The target is acetylglutamate kinase from Eubacteriales.

Target sequence: MEVFELAEQEGSDRLTYGQMNLINTLRKLWMELAMWRRAFLVSYAANFGDIELVADRLYQAPTNLGNVLEVFFGFQIARKVENLIREQIITGIQILTAEGQGDREAVDAGIVRLYRNGDQIAAYLAEINPYWSEEEWKRLLYEYYETTIREMVMVLAGRYADDIALYENLQDQALNIADYMAKGMIEFFKG

Starting minibinder sequence: MYWEISNSMLENGLPVAEAEEILAEFEAYLEAHKDAPDRGSHKVKVTRATANGLRSYLKKKAQ

In silico complex, binder last:
Amino acid sequence: MEVFELAEQEGSDRLTYGQMNLINTLRKLWMELAMWRRAFLVSYAANFGDIELVADRLYQAPTNLGNVLEVFFGFQIARKVENLIREQIITGIQILTAEGQGDREAVDAGIVRLYRNGDQIAAYLAEINPYWSEEEWKRLLYEYYETTIREMVMVLAGRYADDIALYENLQDQALNIADYMAKGMIEFFKG
Amino acid sequence: MYWEISNSMLENGLPVAEAEEILAEFEAYLEAHKDAPDRGSHKVKVTRATANGLRSYLKKKAQ
Repeated sequence: MEVFELAEQEGSDRLTYGQMNLINTLRKLWMELAMWRRAFLVSYAANFGDIELVADRLYQAPTNLGNVLEVFFGFQIARKVENLIREQIITGIQILTAEGQGDREAVDAGIVRLYRNGDQIAAYLAEINPYWSEEEWKRLLYEYYETTIREMVMVLAGRYADDIALYENLQDQALNIADYMAKGMIEFFKG
Repeated sequence: MYWEISNSMLENGLPVAEAEEILAEFEAYLEAHKDAPDRGSHKVKVTRATANGLRSYLKKKAQ
């Protein structure tokens, strides 16, 4: 693994400062999405007073991502992706509140909607950029969704050591999503 | 070419006059290549994406 990773890093020594900036920007945006989602989870579980302000900030994340995509793909594509990510956030909040209320049917229905939203995101991204694979997007998003659901369950059950470990995994998964997004954009616009 | 244009827009450093010239060239290219062969479809697709980005960029600069 490390030798393979070093070889990939040496290949990337041709990255421009602009390409590095895109990678950093997308890593920040996907990590912020994960982080503000985590902040909402904790504020909900702890009945903490900042929850409405945390939700407001979390809802800004799709717009921030859309602003970057708009530079490369224009308004219509950026708004479509923004709306799909907003639906992801809304669905995640619905699942959390249903779980907190003990409404198993609502939890199950919400999980179905979450994965269907992930399918829509994957299919759309693959449609607009041939360097984005629908199957790879599904793999990345499903892994991320599964981890968010397990983290939520651990937090609500008071299993905090387990919840922290899952949140560490989620952070890595958010960065993998960001890196895949950046890679496909760099490849598509290189030439 | 495409990357440099998109990167300049991302950094908010593409002058309006250059953006307008590039957009005009890309629109002419897209019109001339409406039925491009399969091999040229990547070039058409990336040109269209960059043109869409330029339109959004110029619209924001006019605000």

All structures and binding effects here are computational predictions, and none was measured experimentally.

Does the variant with L to F at position 10 and K to R at position 45 bind more or less avidly than the starting design?

Prediction: More avidly. In the binder's first helix, L10 packed only against target F72, whereas F10 reaches N21, L22, T25, V68, V71 and F72. The broad ring appears to fill this largely hydrophobic patch better. In the third helix, R45 keeps the lysine's contact with target F188 and adds a hydrogen bond to the backbone of E127. Binder H42 also gains contact with target G191, while binder M9 loosens against target V71. Either substitution could account for the gain, and both are carried forward.

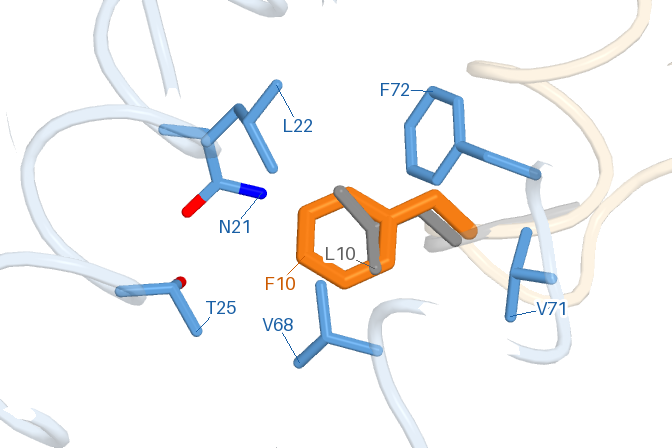
L to F at position 10, with the old side chain gray, the new one orange, and target N21, L22, T25, V68, V71 and F72 blue. Dashes in these pictures mark polar contacts in a single prediction; a bond that most other predictions lack is treated as absent in the text.

Is binding enhanced by F to D at position 10 with N to D at position 52?

Prediction: No, greatly diminished. The variant has no reliable bound arrangement. Aspartate replaces the ring with a short, charged group that is costly to bury against target L22, V68 and F72. Binder N52, in the third helix, only brushed target F73 and G74, so position 10 is the likelier cause.

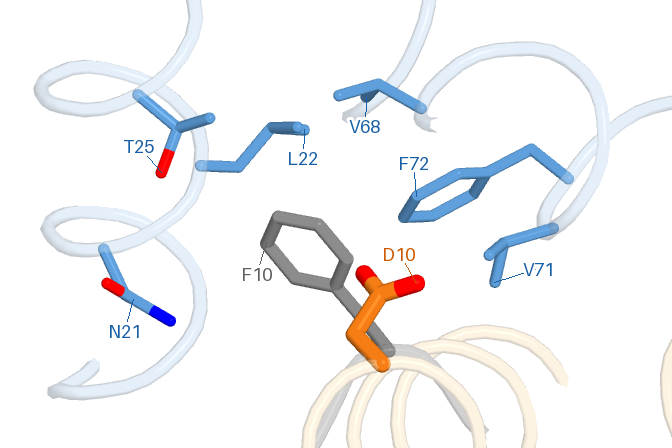
F to D at position 10, overlaid on the earlier pose near target L22, V68 and F72.

Do N to H at position 52 and G to M at position 53 help or harm binding?

Prediction: They harm it severely. Both original residues graze target F73 and G74, and binder G53 also lies by target E70 and V71. No convincing complex emerges. Glycine lets a helix approach closely, so methionine may crowd this spot, although the histidine could also be responsible.

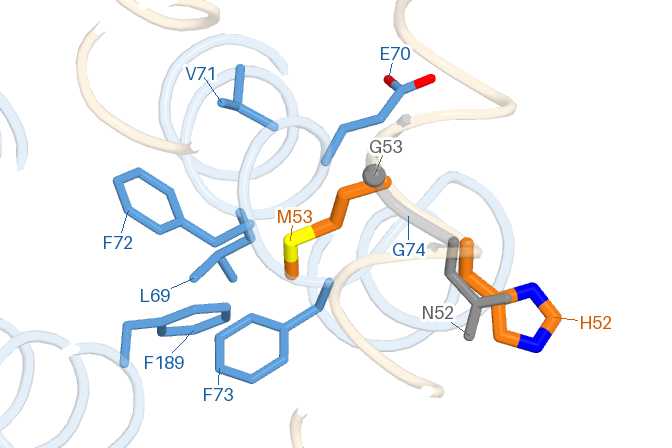
N to H at position 52 and G to M at position 53, overlaid on the earlier pose near target E70, V71, F73 and G74.

How would you categorise F to Y at position 10 with E to K at position 21: affinity-enhancing, affinity-reducing or neutral?

Prediction: Strongly affinity-reducing. The binder's placement becomes uncertain. Tyrosine keeps the ring but adds a hydroxyl, which may find neither room nor a partner in the patch around target L22 and V68. Binder E21, in the second helix, has no lasting target contact, but reversing its charge could affect the fold.

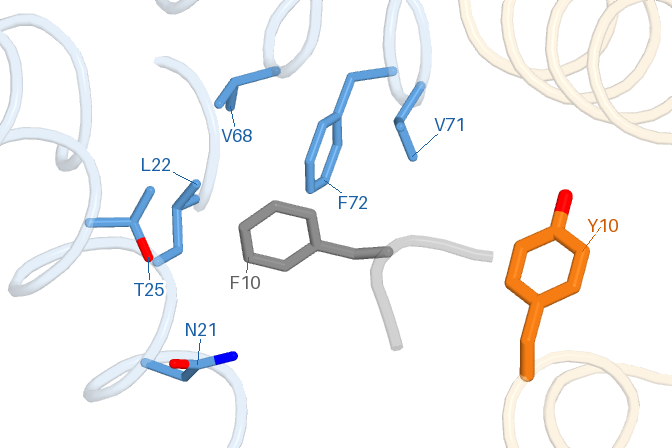
F to Y at position 10, overlaid on the earlier pose near target L22, T25 and V68.

With S to I at position 6 and M to F at position 9, does the variant bind more or less avidly than the best design so far?

Prediction: Far less avidly. In the first helix, binder S6 rests against target F72, and binder M9 skims target V71. Both replacements are hydrophobic like that surface, yet no dependable complex forms. A branched side chain or a rigid ring may be too bulky here.

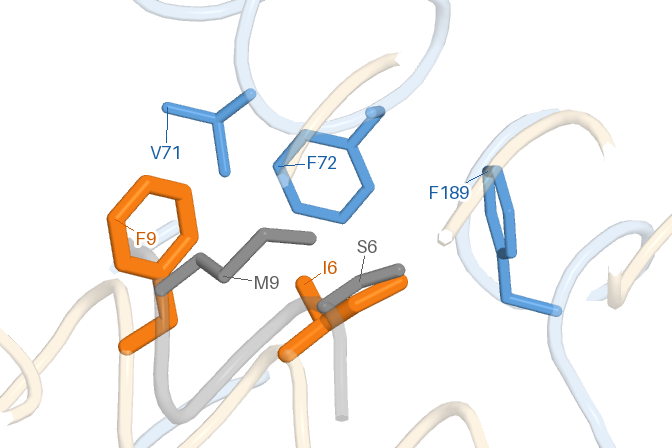
S to I at position 6 and M to F at position 9, with target V71, F72 and F189.

Do Y to H at position 2 and M to Y at position 9 enhance binding?

Prediction: No, they sharply diminish it. Binder Y2, at the start of the first helix, lies against target F189, and the smaller, more polar histidine may cover that ring poorly. Position 9 again swaps a flexible chain for a ring beside target V71. With no settled binding geometry, either explanation remains possible.

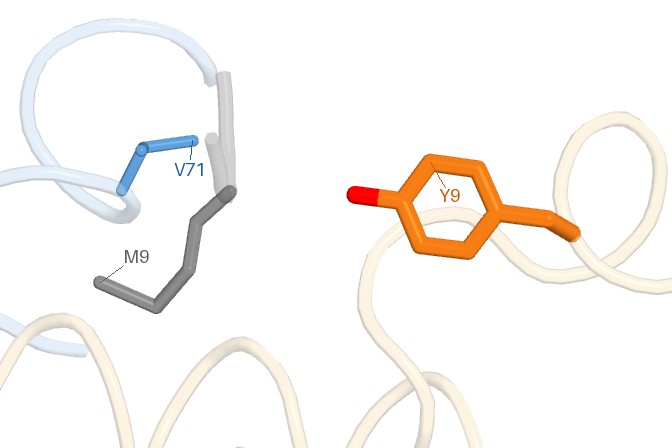
M to Y at position 9, overlaid on the earlier pose beside target V71.

Is Y to I at position 2 with T to V at position 50 helpful or harmful?

Prediction: Very harmful. Binder I2 still touches target F189. In the third helix, T50 only grazed target F72 and F189, while V50 packs against F189. These contacts do not explain the loss, and they show that an added hydrophobic contact need not improve a design.

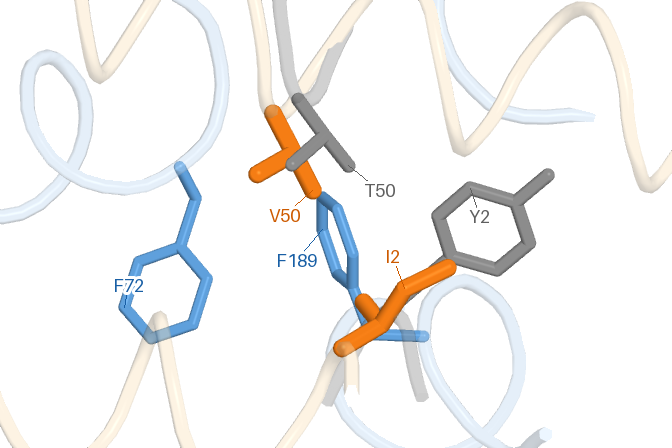
Y to I at position 2 and T to V at position 50, with target F72 and F189.

Does E to Y at position 11 with R to Y at position 45 raise affinity, reduce it or leave it unchanged?

Prediction: It reduces affinity greatly. The variant cannot be placed with confidence. Binder R45 lay along target F188 and donated a hydrogen bond to the E127 backbone, a combination a stiff tyrosine may be unable to match. Binder E11, in the first helix, scarcely met target Y17 and G18, though a ring there could also interfere.

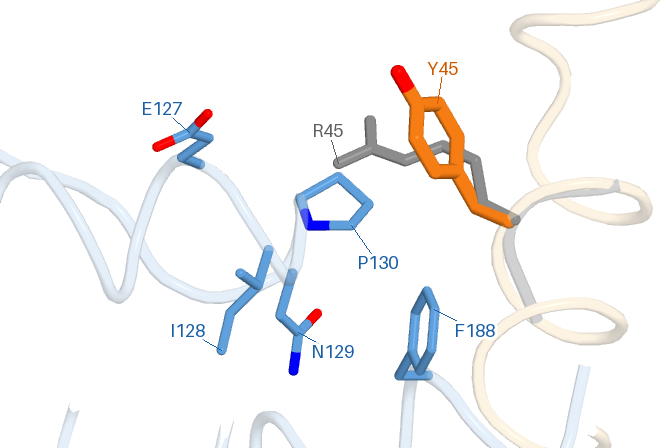
R to Y at position 45, overlaid on the earlier pose near target E127, I128 and F188.

Does the variant with E to A at position 11 and K to L at position 60 bind more or less avidly than the best design so far?

Prediction: Less avidly. Binder K60, late in the third helix, formed a salt bridge with target E70, whereas uncharged L60 makes no steady contact. Binder A11 loses the glutamate's faint touch on target Y17 and G18, and binder A49 loses its packing against target F73. The missing charge pair is a plausible cause, though it is not tested alone.

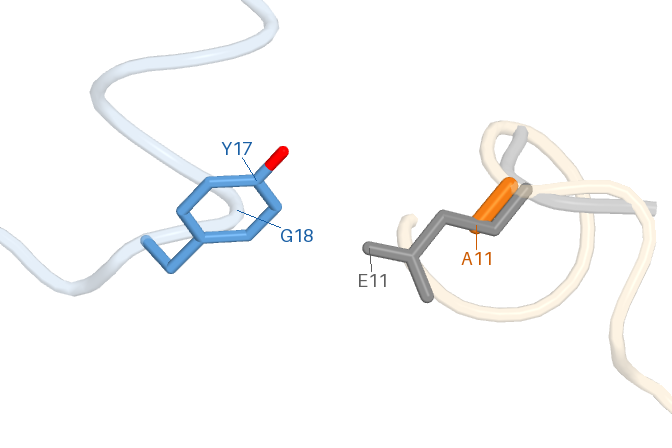
E to A at position 11, with target Y17 and G18.

Is binding enhanced by S to A at position 6 with M to F at position 9?

Prediction: No, greatly diminished. Alanine keeps position 6 small beside target F72, yet a reliable complex is still missing. Every variant with a ring at binder position 9 has fared badly, suggesting that the edge by target V71 suits methionine better. Each carried a second substitution, however, so the serine may matter too.

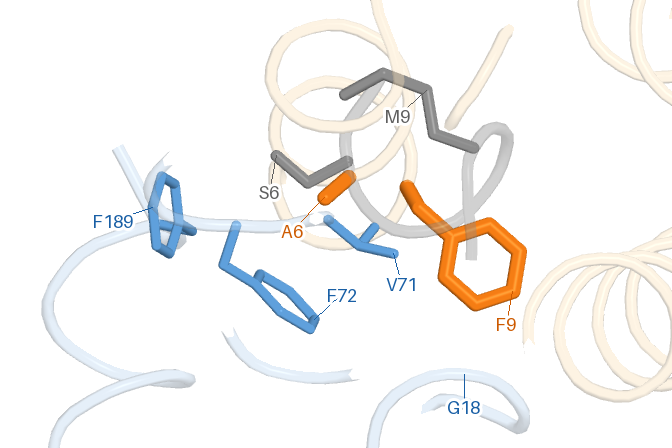
S to A at position 6 and M to F at position 9, with target V71, F72 and F189.

Do S to D at position 56 and K to R at position 60 help or harm binding?

Prediction: They harm it badly. Binder S56, in the third helix, hydrogen-bonded to target E70, and binder K60 paired with the same carboxylate. The variant finds no dependable fit. Arginine keeps the positive charge, so suspicion falls on aspartate, which would replace a hydrogen-bond donor with a charge that repels E70.

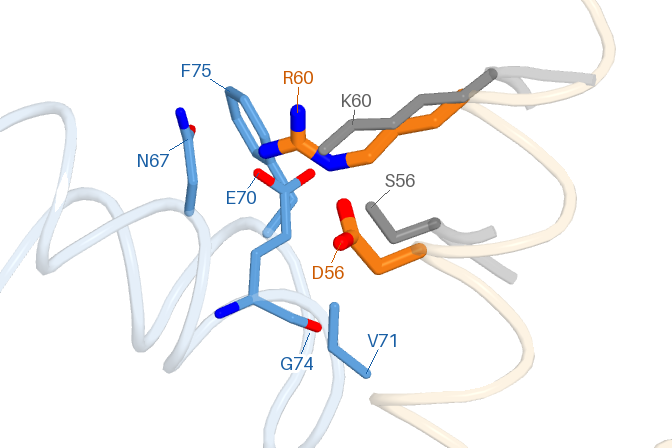
S to D at position 56 and K to R at position 60, overlaid on the earlier pose near target E70 and F75.

How would you categorise the effect on affinity of F to I at position 10 with H to I at position 42?

Prediction: Strongly affinity-reducing. No trustworthy bound structure results. Isoleucine probably covers less of the patch that binder F10 filled. In the third helix, binder H42 touched target F188 and G191 and hydrogen-bonded to the F188 backbone, a bond an isoleucine side chain cannot make.

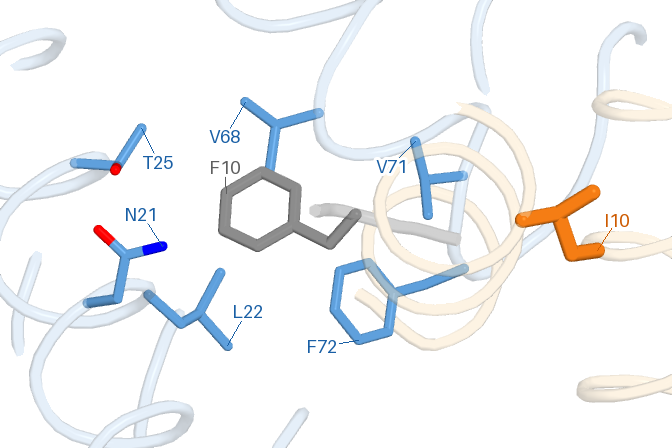
F to I at position 10, overlaid on the earlier pose near target L22, V68 and F72.

With Y to W at position 2 and T to L at position 50, does the variant bind more or less avidly than the best design so far?

Prediction: Much less avidly. Both substitutions add bulk near target F189, and the binder's position becomes unclear. Crowding is possible, but the earlier isoleucine and valine pair also did poorly without adding bulk. The hydroxyls of binder Y2 and T50, lost in both variants, might matter in a way the contacts do not reveal.

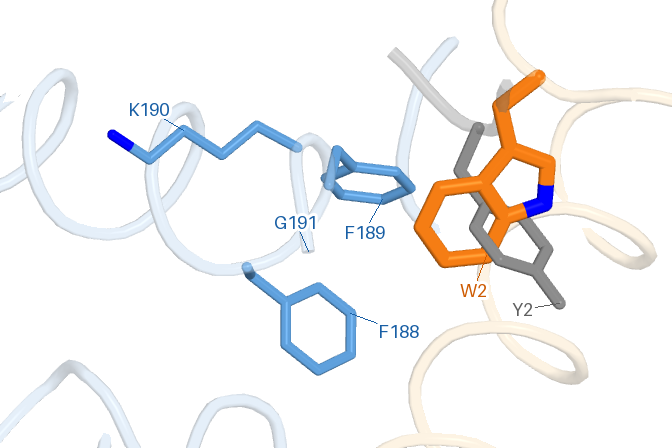
Y to W at position 2, overlaid on the earlier pose near target F188, F189 and K190.

Is binding enhanced by F to L at position 10 with T to D at position 50?

Prediction: No, severely diminished. Leucine gives up the ring's broad coverage, but the starting design held a defined pose with L10, and this variant does not. That points toward binder D50, which would bring a negative charge close to the nonpolar rings of target F72 and F189.

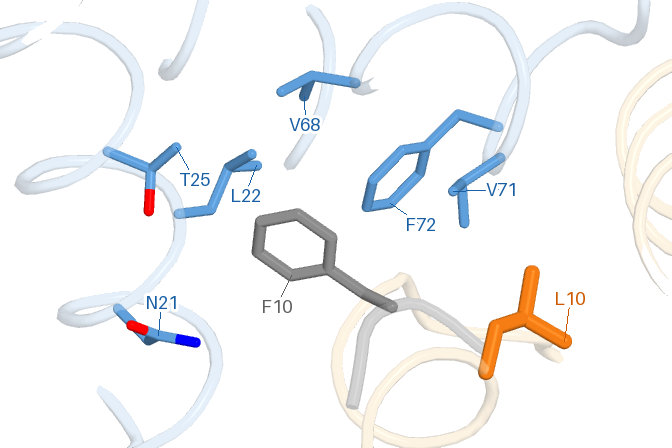
F to L at position 10, overlaid on the earlier pose near target L22, V71 and F72.

Do S to A at position 8 and G to A at position 13 help or harm binding?

Prediction: They help. Position 8 is in the binder's first helix and position 13 in the following loop. Neither makes steady target contact before or after, so contacts do not explain the gain. Alanine favors helices and is less flexible than glycine, which may steady the segment carrying binder F10. Both substitutions are carried forward.

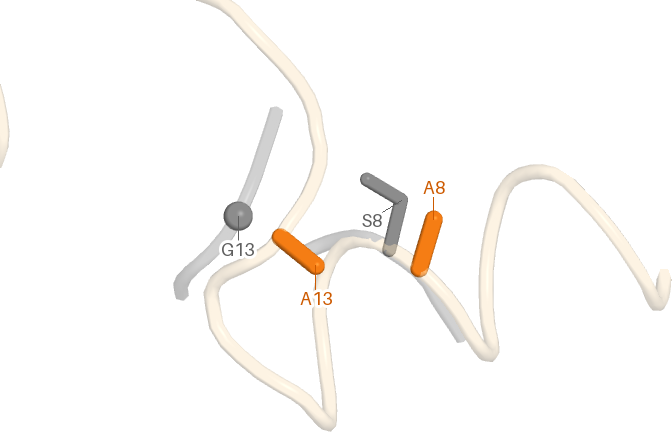
S to A at position 8 and G to A at position 13, with no target residue close enough to be drawn.

Is W to F at position 3 with E to T at position 4 affinity-enhancing, affinity-reducing or neutral?

Prediction: Strongly affinity-reducing. Binder W3, in the first helix, packs against target G18, Q19, L22, F72, I186, F189 and K190, and its backbone hydrogen-bonds to that of F189. Phenylalanine's single ring probably underfills this site, and the complex becomes uncertain. Binder E4 has no stable target contact, though threonine could weaken the helix.

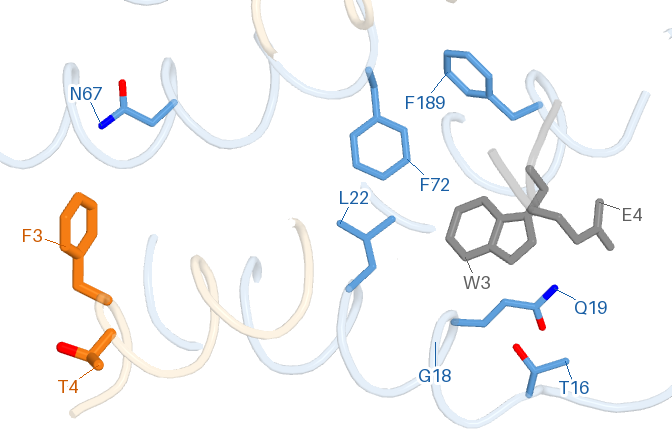
W to F at position 3 and E to T at position 4, overlaid on the earlier pose near target L22, F72 and F189.

Does the variant with W to F at position 3 and G to L at position 53 bind more or less avidly than the best design so far?

Prediction: Far less avidly. Again no credible complex emerges. The repeated loss with phenylalanine supports a need for tryptophan's larger ring system. Leucine, like methionine earlier, may also be too large where binder G53 approaches target E70, V71, F73 and G74.

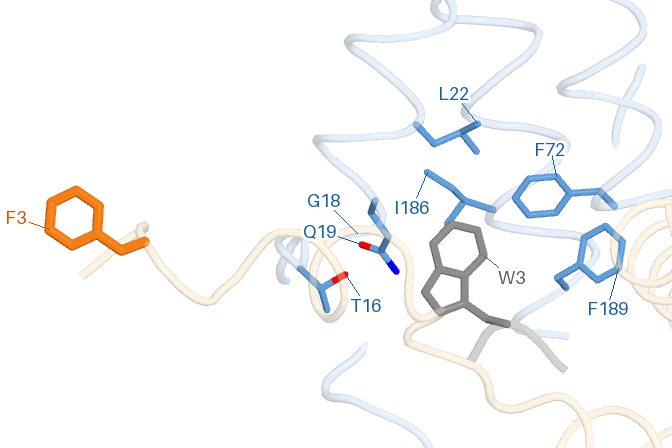
W to F at position 3, overlaid on the earlier pose near target L22, F72, I186 and F189.

The best design overall carries L to F at position 10, K to R at position 45, S to A at position 8 and G to A at position 13. It has a confidently modelled interface and is predicted to bind far better than the starting design.

Final sequence: MYWEISNAMFENALPVAEAEEILAEFEAYLEAHKDAPDRGSHKVRVTRATANGLRSYLKKKAQ

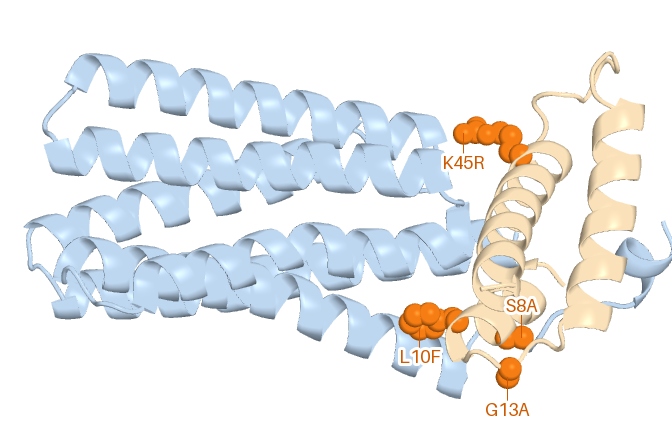
The final complex, with the target pale blue, the binder pale orange and the side chains that differ from the start as orange spheres.

The predictions favor two large nonpolar anchors on the binder's first helix: tryptophan at position 3, against target L22, F72, I186 and F189, and phenylalanine at position 10, against target L22, V68, V71 and F72. Binder Y2 and S6 support them, and the alanines at positions 8 and 13 may steady the fold.

On the third helix, they favor hydrogen-bonding side chains facing exposed target backbone, with binder H42 reaching target F188 and binder R45 reaching target E127 and I128. Compact binder V46 and A49 pack against target F189. Target E70 appears to want a small donor at position 56 and a positive charge at position 60.

Because every substitution came paired with another, the cautions are inferences. The predictions favor keeping binder Y2 and T50, and avoiding smaller or more polar anchors, rings at position 9, bulk at position 53, and negative charge beside target E70 or the hydrophobic patch.